Interviewer: This site on the divalent-cation tolerance protein CutA mixes greasy side chains with charges of both signs, so a binder has to cover nonpolar surface while accommodating groups that prefer water. Our candidate is a 69-residue minibinder.

The target sequence is: MYSDPMQGDDDLVIVMTTLPDQGMATRLSQILVEEHHAACVQVFPGLISTYFWQGEICTESEFLLMIKTLLRNYDALEARLRSLHPYSEPEIIAVPVIAASQGYLRWAIHSLNRERS

The starting binder is: SNKTFPELELEFAMDVIEYNARKLAKEQPGLSKGEIYAEMAKIVEKWPEYHQEALLKFTKELLASPSFQ

Predicted complex (target, then binder):
């Protein structure tokens, strides 16, 4: 194999967003996996977000979602996240995964393509 | 199963409503509970119709709770 490790629409991406509490983060994670938007979602507690808002620097405690999905799923995932998200202007960003073990990539693809109930 | 997501989606919608209601009350402490209810009703409208009665009931119970500011 002399091609890039990742190919086109089956490229793995990590999509990130934040939520204000653990219950909300857990439930959104379950929705995304069940709806085939994500192969896996990891929730990280203890996130401290610092940003400028309404003339002040604000600090908030949040939960980070790391959403494992394929590049071809990104547009549908973003649309679903915007429809569900509690914030009016949510952080939704994607980063490319430049390499993944073959077994993990196959698992992720299979999970996302499993039969819908 | 046509029941795969309805309970999970409803619980998430309740979380969204509670978050926004408490945020609004904190950011605008002069608003009445009736005014907060009206704003939450706009959020309820974005959810499927079959959840809306439960979400409005939840909203009323939330605003009546002793712990709500």
């Amino acid at each position: 194999m002399y091609s890039d490790p990742m190919q086109g629409d089956d490229d793995l991406v990590i999509v990130m967003t934040t939520l204000p509490d653990q219950g909300m983060a857990t439930r959104l994670s379950q929705i995304l996996v069940e709806e085939h938007h994500a192969a896996c979602v990891q929730v990280f507690p203890g996130l401290i977000s610092t940003y400028f808002w309404q003339g002040e620097i604000c600090t908030e405690s949040e939960f980070l979602l790391m959403i494992k999905t394929l590049l071809r799923n990104y547009d549908a995932l973003e649309a679903r996240l915007r429809s569900l998200h509690p914030y009016s202007e949510p952080e939704i960003i994607a980063v490319p995964v430049i390499a993944a073990s073959q077994g993990y990539l196959r698992w992720a693809i299979h999970s996302l393509n499993r039969e819908r109930s | 199963s046509n029941k795969t997501f309805p309970e999970l989606e409803l619980e998430f919608a309740m979380d969204v409503i509670e978050y926004n209601a408490r945020k609004l009350a904190k950011e605008q402490p002069g608003l009445s509970k009736g005014e907060i209810y009206a704003e939450m009703a706009k959020i309820v409208e974005k959810w499927p119709e079959y959840h809306q009665e439960a979400l409005l009931k939840f909203t009323k119970e939330l605003l009546a709770s002793p712990s709500f500011q």

Designer: Every structure here is computed, as is every verdict on whether binding rises, falls or holds; none is measured. Each substitution is made on the best design so far, the baseline.

Interviewer: The binder's Ser1, in a terminal loop, just grazes the target's Ser117. Any binding penalty from Ser1 to Asp?

Designer: None is predicted, and no bonus either, so serine stays. The aspartate has no lasting contact with the target, which suggests that this end of the chain contributes little.

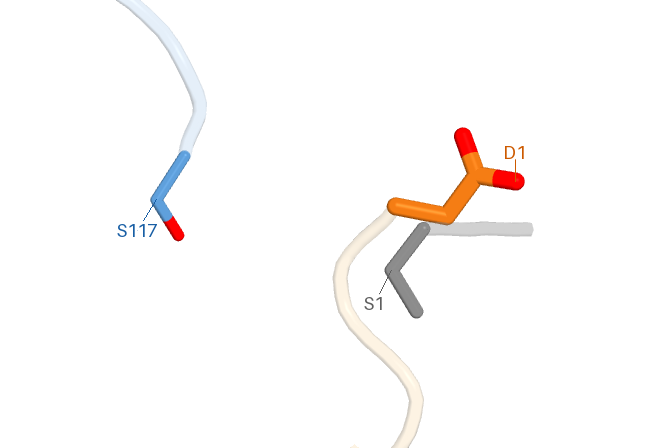
Ser1 to Asp near the target's Ser117, with the old side chain in gray, the new one in orange and the target's residues in blue. Dashes in these pictures mark polar contacts in a single prediction; only those that persist from model to model count as bonds in the text.

Interviewer: Leu8, in the binder's first helix, rests against the target's Arg27, Gln30 and Ile31. True or false: Leu8 to Phe would cost some binding.

Designer: True, predicted binding falls. The model gives no reliable placement for this design, so its contacts can't explain why. Perhaps a rigid ring is too bulky here.

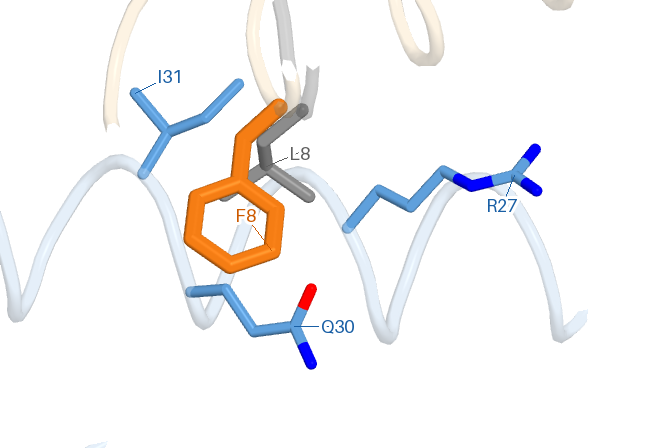
Leu8 to Phe, with the target's Arg27, Gln30 and Ile31.

Interviewer: Lys46, in the binder's second helix, has no persistent contact with the target. Should Lys46 to Ile bind worse than the baseline?

Designer: Yes, it is expected to bind worse. Again the bound arrangement is uncertain, and contacts offer no explanation. Replacing a charged residue with a greasy, beta-branched one might unsettle the binder's own helix.

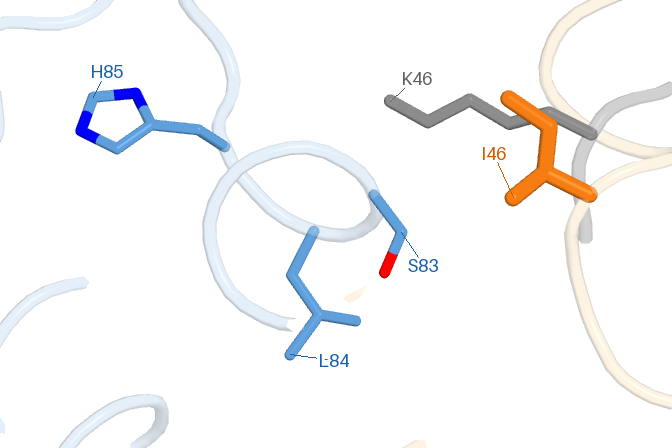
Lys46 to Ile, with the target's Ser83, Leu84 and His85.

Interviewer: Phe5, early in the binder's first helix, lies against the target's Ile31, Glu34 and Glu35. Does Phe5 to Val leave affinity intact?

Designer: Predicted affinity actually increases, and this design becomes the baseline. Valine still touches both glutamates but not Ile31. Two other contacts also go, binder Leu8 with target Arg27 and binder Phe12 with target Ile31. A smaller side chain may let the helix settle more comfortably, even with less contact.

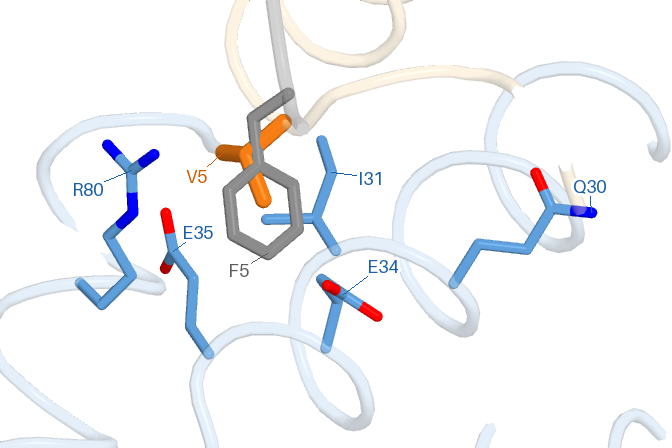
Phe5 to Val, with the target's Ile31, Glu34 and Glu35.

Interviewer: Farther along that helix, Phe12 sits among the target's Met24, Arg27, Leu28 and Leu84. Any penalty from Phe12 to Met?

Designer: None; the prediction is a large bonus, so Met12 joins Val5 in the baseline. Methionine keeps Met24, Leu28 and Leu84 and leaves Arg27. The binder's Asn20 gains a hydrogen bond to the backbone of target Pro86, and its Asp15 is no longer close to the like-charged target Asp21. A flexible chain probably fits this hydrophobic patch better than a ring, letting its neighbors adjust.

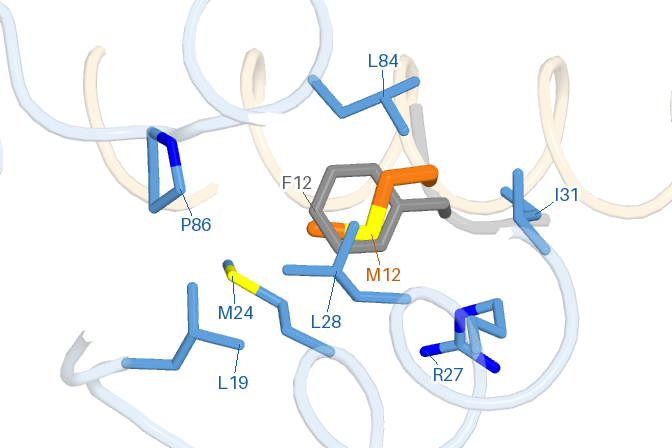
Phe12 to Met, with the target's Met24, Arg27, Leu28 and Leu84.

Interviewer: Tyr19, also in the first helix, covers the target's Pro20, Met24, Pro86 and Tyr87. True or false: Tyr19 to Trp would cost binding.

Designer: False; modelled binding is retained, though without a gain the baseline keeps tyrosine. Tryptophan covers the same residues, so either aromatic face seems to suit this proline-rich surface.

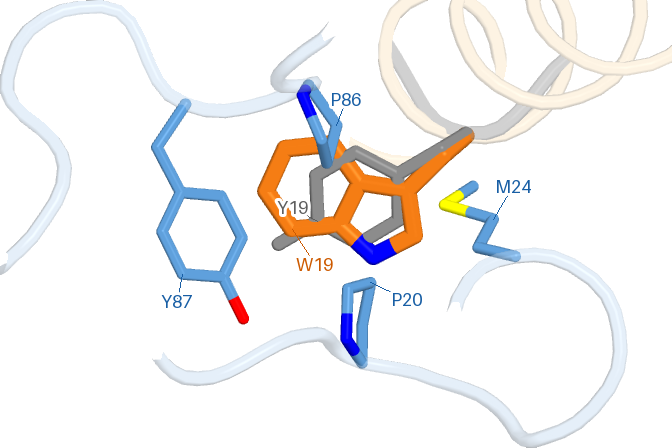
Tyr19 to Trp, with the target's Pro20, Met24, Pro86 and Tyr87.

Interviewer: In the current baseline, the binder's Leu8 touches target Arg27 again, along with Gln30 and Ile31. Should Leu8 to Tyr bind worse?

Designer: Yes, worse than the baseline, by prediction. Tyrosine reaches the same residues, so the contacts don't account for the loss. Taken with phenylalanine, it suggests that rings fit here less well than leucine.

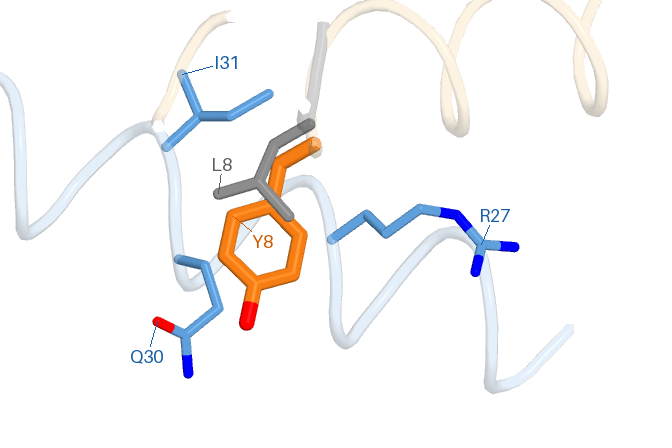
Leu8 to Tyr, with the target's Arg27, Gln30 and Ile31.

Interviewer: Asp15, in the binder's first helix, touches the target's Met24 and forms a salt bridge with its Arg27. Does Asp15 to Val leave affinity intact?

Designer: No, computed affinity drops sharply. Valine still meets Met24 but cannot pair with the arginine, and that lost charge pair is the likely cause.

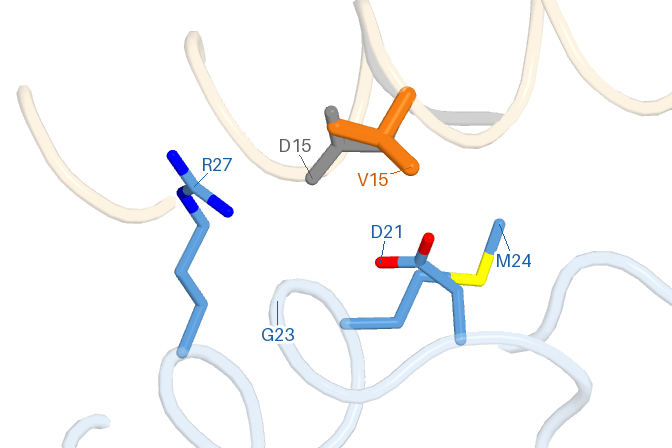
Asp15 to Val, with the target's Met24 and Arg27.

Interviewer: Trp47, in a binder loop, leans on the target's Leu84. Any penalty from Trp47 to Phe?

Designer: Neither a penalty nor a bonus is predicted, and tryptophan stays. Phenylalanine also reaches Leu84, so the smaller ring appears to be enough.

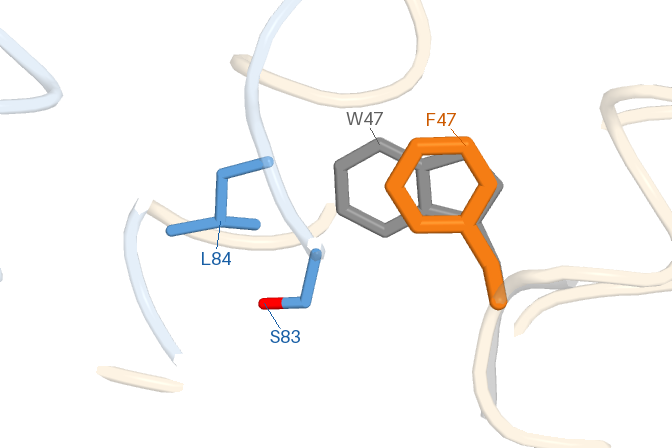
Trp47 to Phe, with the target's Ser83 and Leu84.

Interviewer: Back in the first helix, Val16 sits against the target's Pro86. True or false: Val16 to Met would cost binding.

Designer: True, much of the predicted binding is lost. Methionine spreads over target Leu84, His85 and Pro86, while the binder's Met12 loses Leu84. Like charges also approach each other: binder Glu9 and target Glu35, binder Asp15 and target Asp21. The longer chain may crowd out its neighbor and shift the helix.

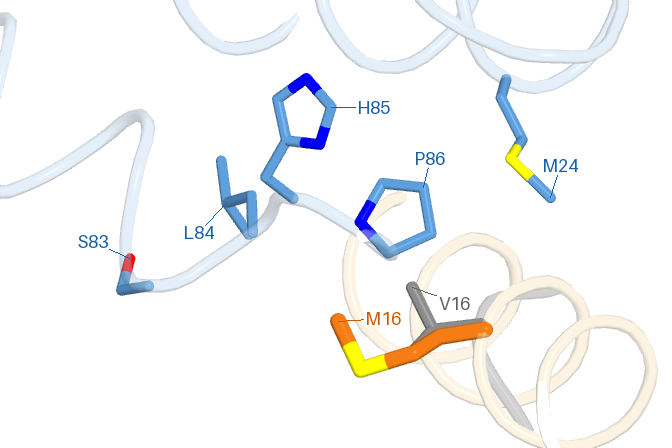
Val16 to Met, with the target's Leu84, His85 and Pro86.

Interviewer: Consider Leu8 to Lys, replacing the leucine that lies on the target's Arg27, Gln30 and Ile31. Should that design bind worse than the baseline?

Designer: Yes, it is predicted to. Lysine keeps Ile31 and forms a salt bridge with target Glu34, but leaves Arg27 and Gln30. The new charge pair apparently doesn't repay the loss of leucine's fit.

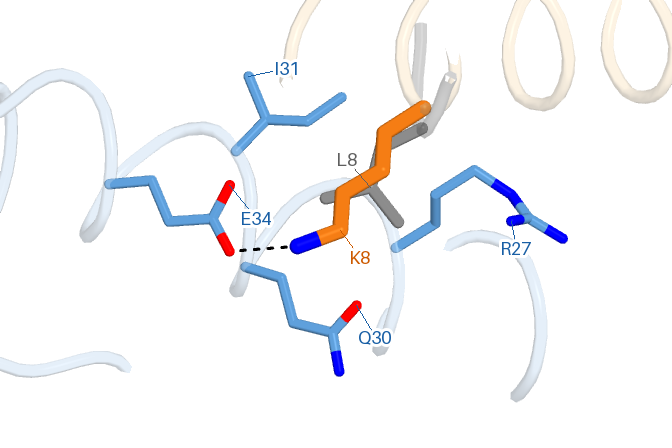
Leu8 to Lys, with the target's Arg27, Gln30, Ile31 and Glu34.

Interviewer: Next to it on the binder, Glu9 forms a salt bridge with the target's Arg80. Does Glu9 to Arg leave affinity intact?

Designer: No, modelled affinity falls steeply. The new arginine pairs with target Glu35 but sits near the positive Arg80, and the binder's Met12 trades target Leu84 for Ile31. Losing the original bridge probably hurts, and repulsion may add to it.

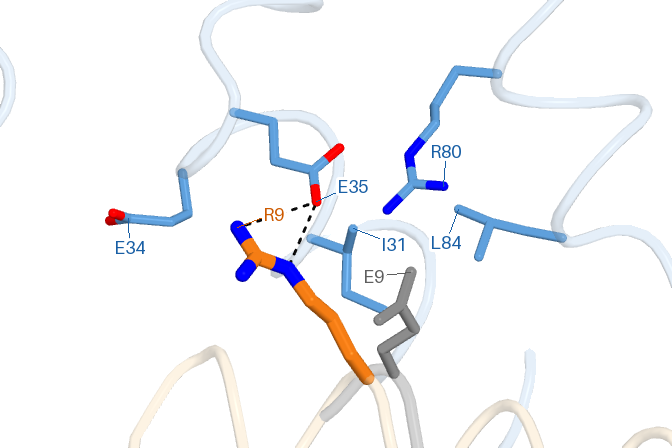
Glu9 to Arg, with the target's Glu35 and Arg80.

Interviewer: Glu11, in the same binder helix, lies along the target's Arg27 and forms a salt bridge with it. Any penalty from Glu11 to Asp?

Designer: None in the prediction, and no bonus, so glutamate stays. The shorter aspartate still touches Arg27 without the bridge. That particular bridge seems dispensable, at least while a negative charge remains nearby.

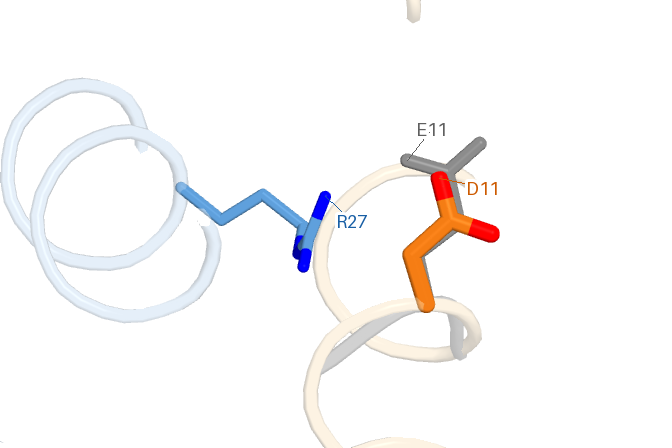
Glu11 to Asp, with the target's Arg27.

Interviewer: The binder's Asn20, in the first helix, makes that hydrogen bond to the backbone of target Pro86. True or false: Asn20 to Met would cost binding.

Designer: True, binding is expected to weaken. Methionine only brushes Pro86, and its side chain cannot donate a hydrogen bond as the amide does, which probably explains the loss.

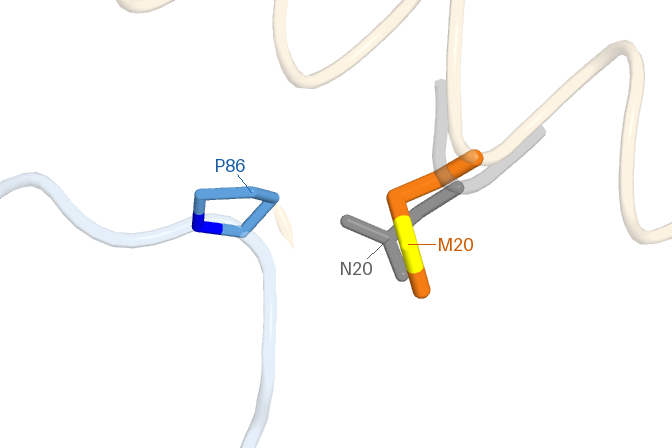
Asn20 to Met, with the target's Pro86.

Interviewer: Return to the binder's Asp15, beside target Met24 and paired with target Arg27. Should Asp15 to Trp bind worse than the baseline?

Designer: Yes, far worse in the prediction. Tryptophan reaches the target's Pro20, Asp21, Met24 and Pro86, but the salt bridge is gone and binder Glu9 comes close to target Glu35. As with valine, nonpolar contact seems unable to replace the charge pair.

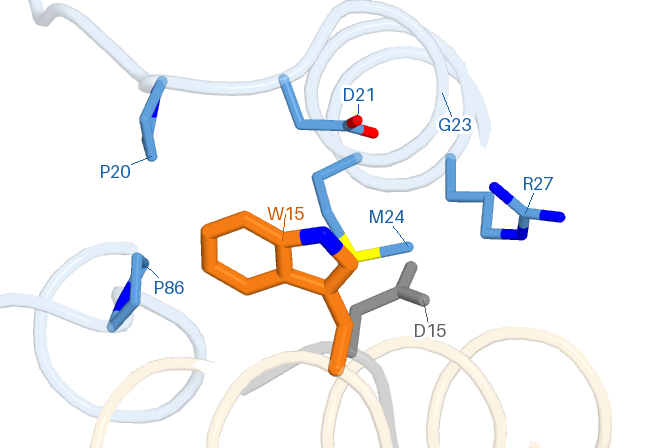
Asp15 to Trp, with the target's Pro20, Asp21, Met24, Arg27 and Pro86.

Interviewer: Glu9 to Ala puts a methyl group where the binder's glutamate pairs with target Arg80. Does that leave affinity intact?

Designer: No, predicted affinity drops a long way. Alanine has only a glancing contact with target Ile31. Since it brings no repelling charge, the missing bridge to Arg80 is the simplest explanation for both substitutions at this position.

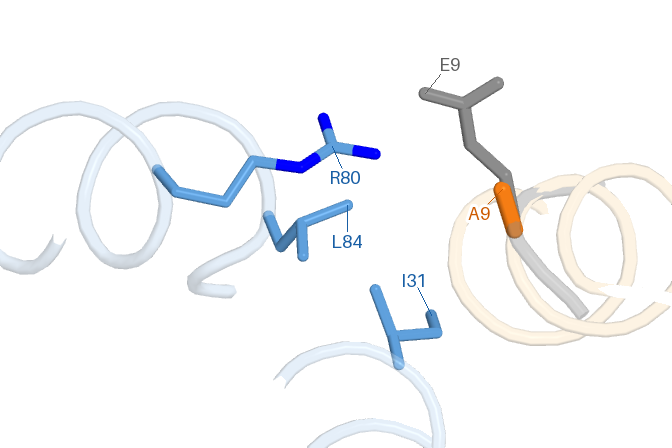
Glu9 to Ala, with the target's Ile31 and Arg80.

Interviewer: The binder's Glu11 both touches and pairs with target Arg27. Any penalty from Glu11 to Trp?

Designer: Yes, a computed penalty. Tryptophan lies against Arg27 with no bridge, binder Met12 loses target Leu28, and binder Glu9 and Asp15 approach target Glu35 and Asp21, respectively. Aspartate gives up the bridge harmlessly, so added bulk or lost charge is the likelier cause.

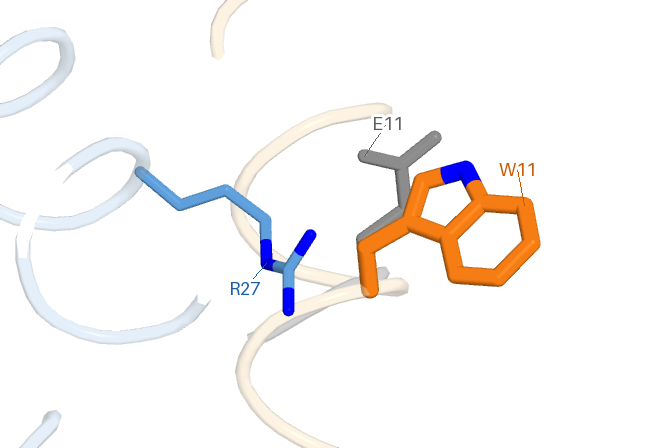
Glu11 to Trp, with the target's Arg27.

Interviewer: The binder's Met12 nestles among target Met24, Leu28 and Leu84. True or false: Met12 to Tyr would cost binding.

Designer: True, and the predicted loss is large. Tyrosine keeps those contacts, adds target Arg27 and Ile31, and hydrogen bonds to the Leu84 backbone. However, binder Asn20 loses its bond to target Pro86. That bond is also absent with phenylalanine here, suggesting that a ring holds the helix in a less favorable position.

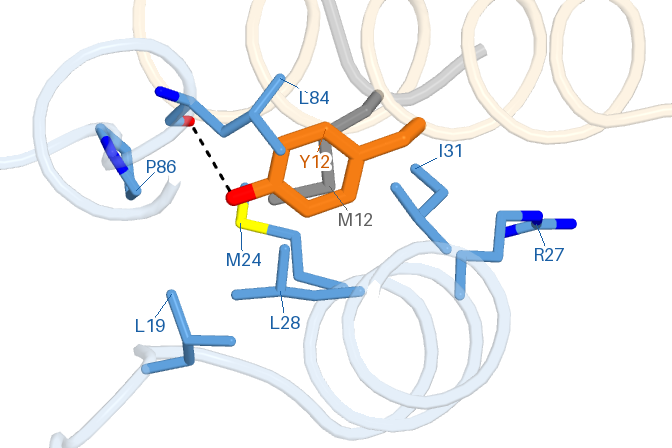
Met12 to Tyr, with the target's Met24, Arg27, Leu28, Ile31 and Leu84.

Interviewer: Which design comes out best overall?

Designer: The one carrying Phe5 to Val and Phe12 to Met. It is predicted to bind far better than the start, and its interface is modelled with confidence.

Its sequence is: SNKTVPELELEMAMDVIEYNARKLAKEQPGLSKGEIYAEMAKIVEKWPEYHQEALLKFTKELLASPSFQ

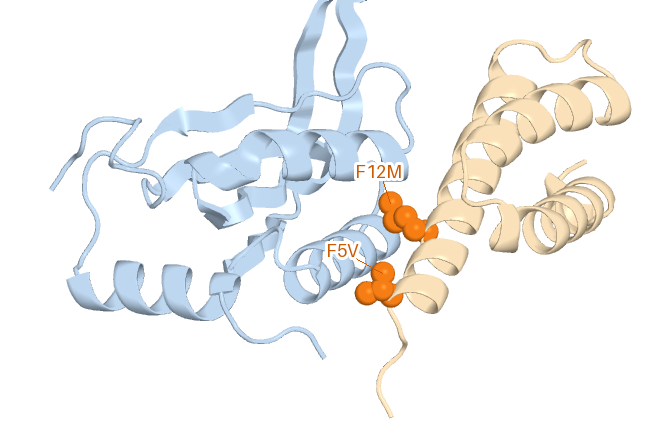
The whole final complex, with the target in pale blue, the binder in pale orange and the binder's Val5 and Met12 as orange spheres.

Interviewer: So what does this target want from a binder?

Designer: The predictions favor one helix carrying most of the interface, with nonpolar side chains of modest size. That means flexible methionine at binder position 12 against the target's Met24, Leu28 and Leu84, leucine at 8, and valine at 5 and 16. Rings suit position 19, over the target's prolines, and loop position 47, beside its Leu84, with some freedom in which ring is used.

They also favor specific polar partners: binder Glu9 for target Arg80, binder Asp15 for target Arg27, and binder Asn20 for the backbone of target Pro86. Either acidic residue serves at position 11.

They disfavor removing the acids at 9 and 15, placing rings at 8, 11 or 12, lengthening the side chain at 16, and putting lysine at 8 or isoleucine at 46. Several designs touch more of the target yet are predicted to bind far worse, so fit and well-placed charges appear to matter more here than added contact.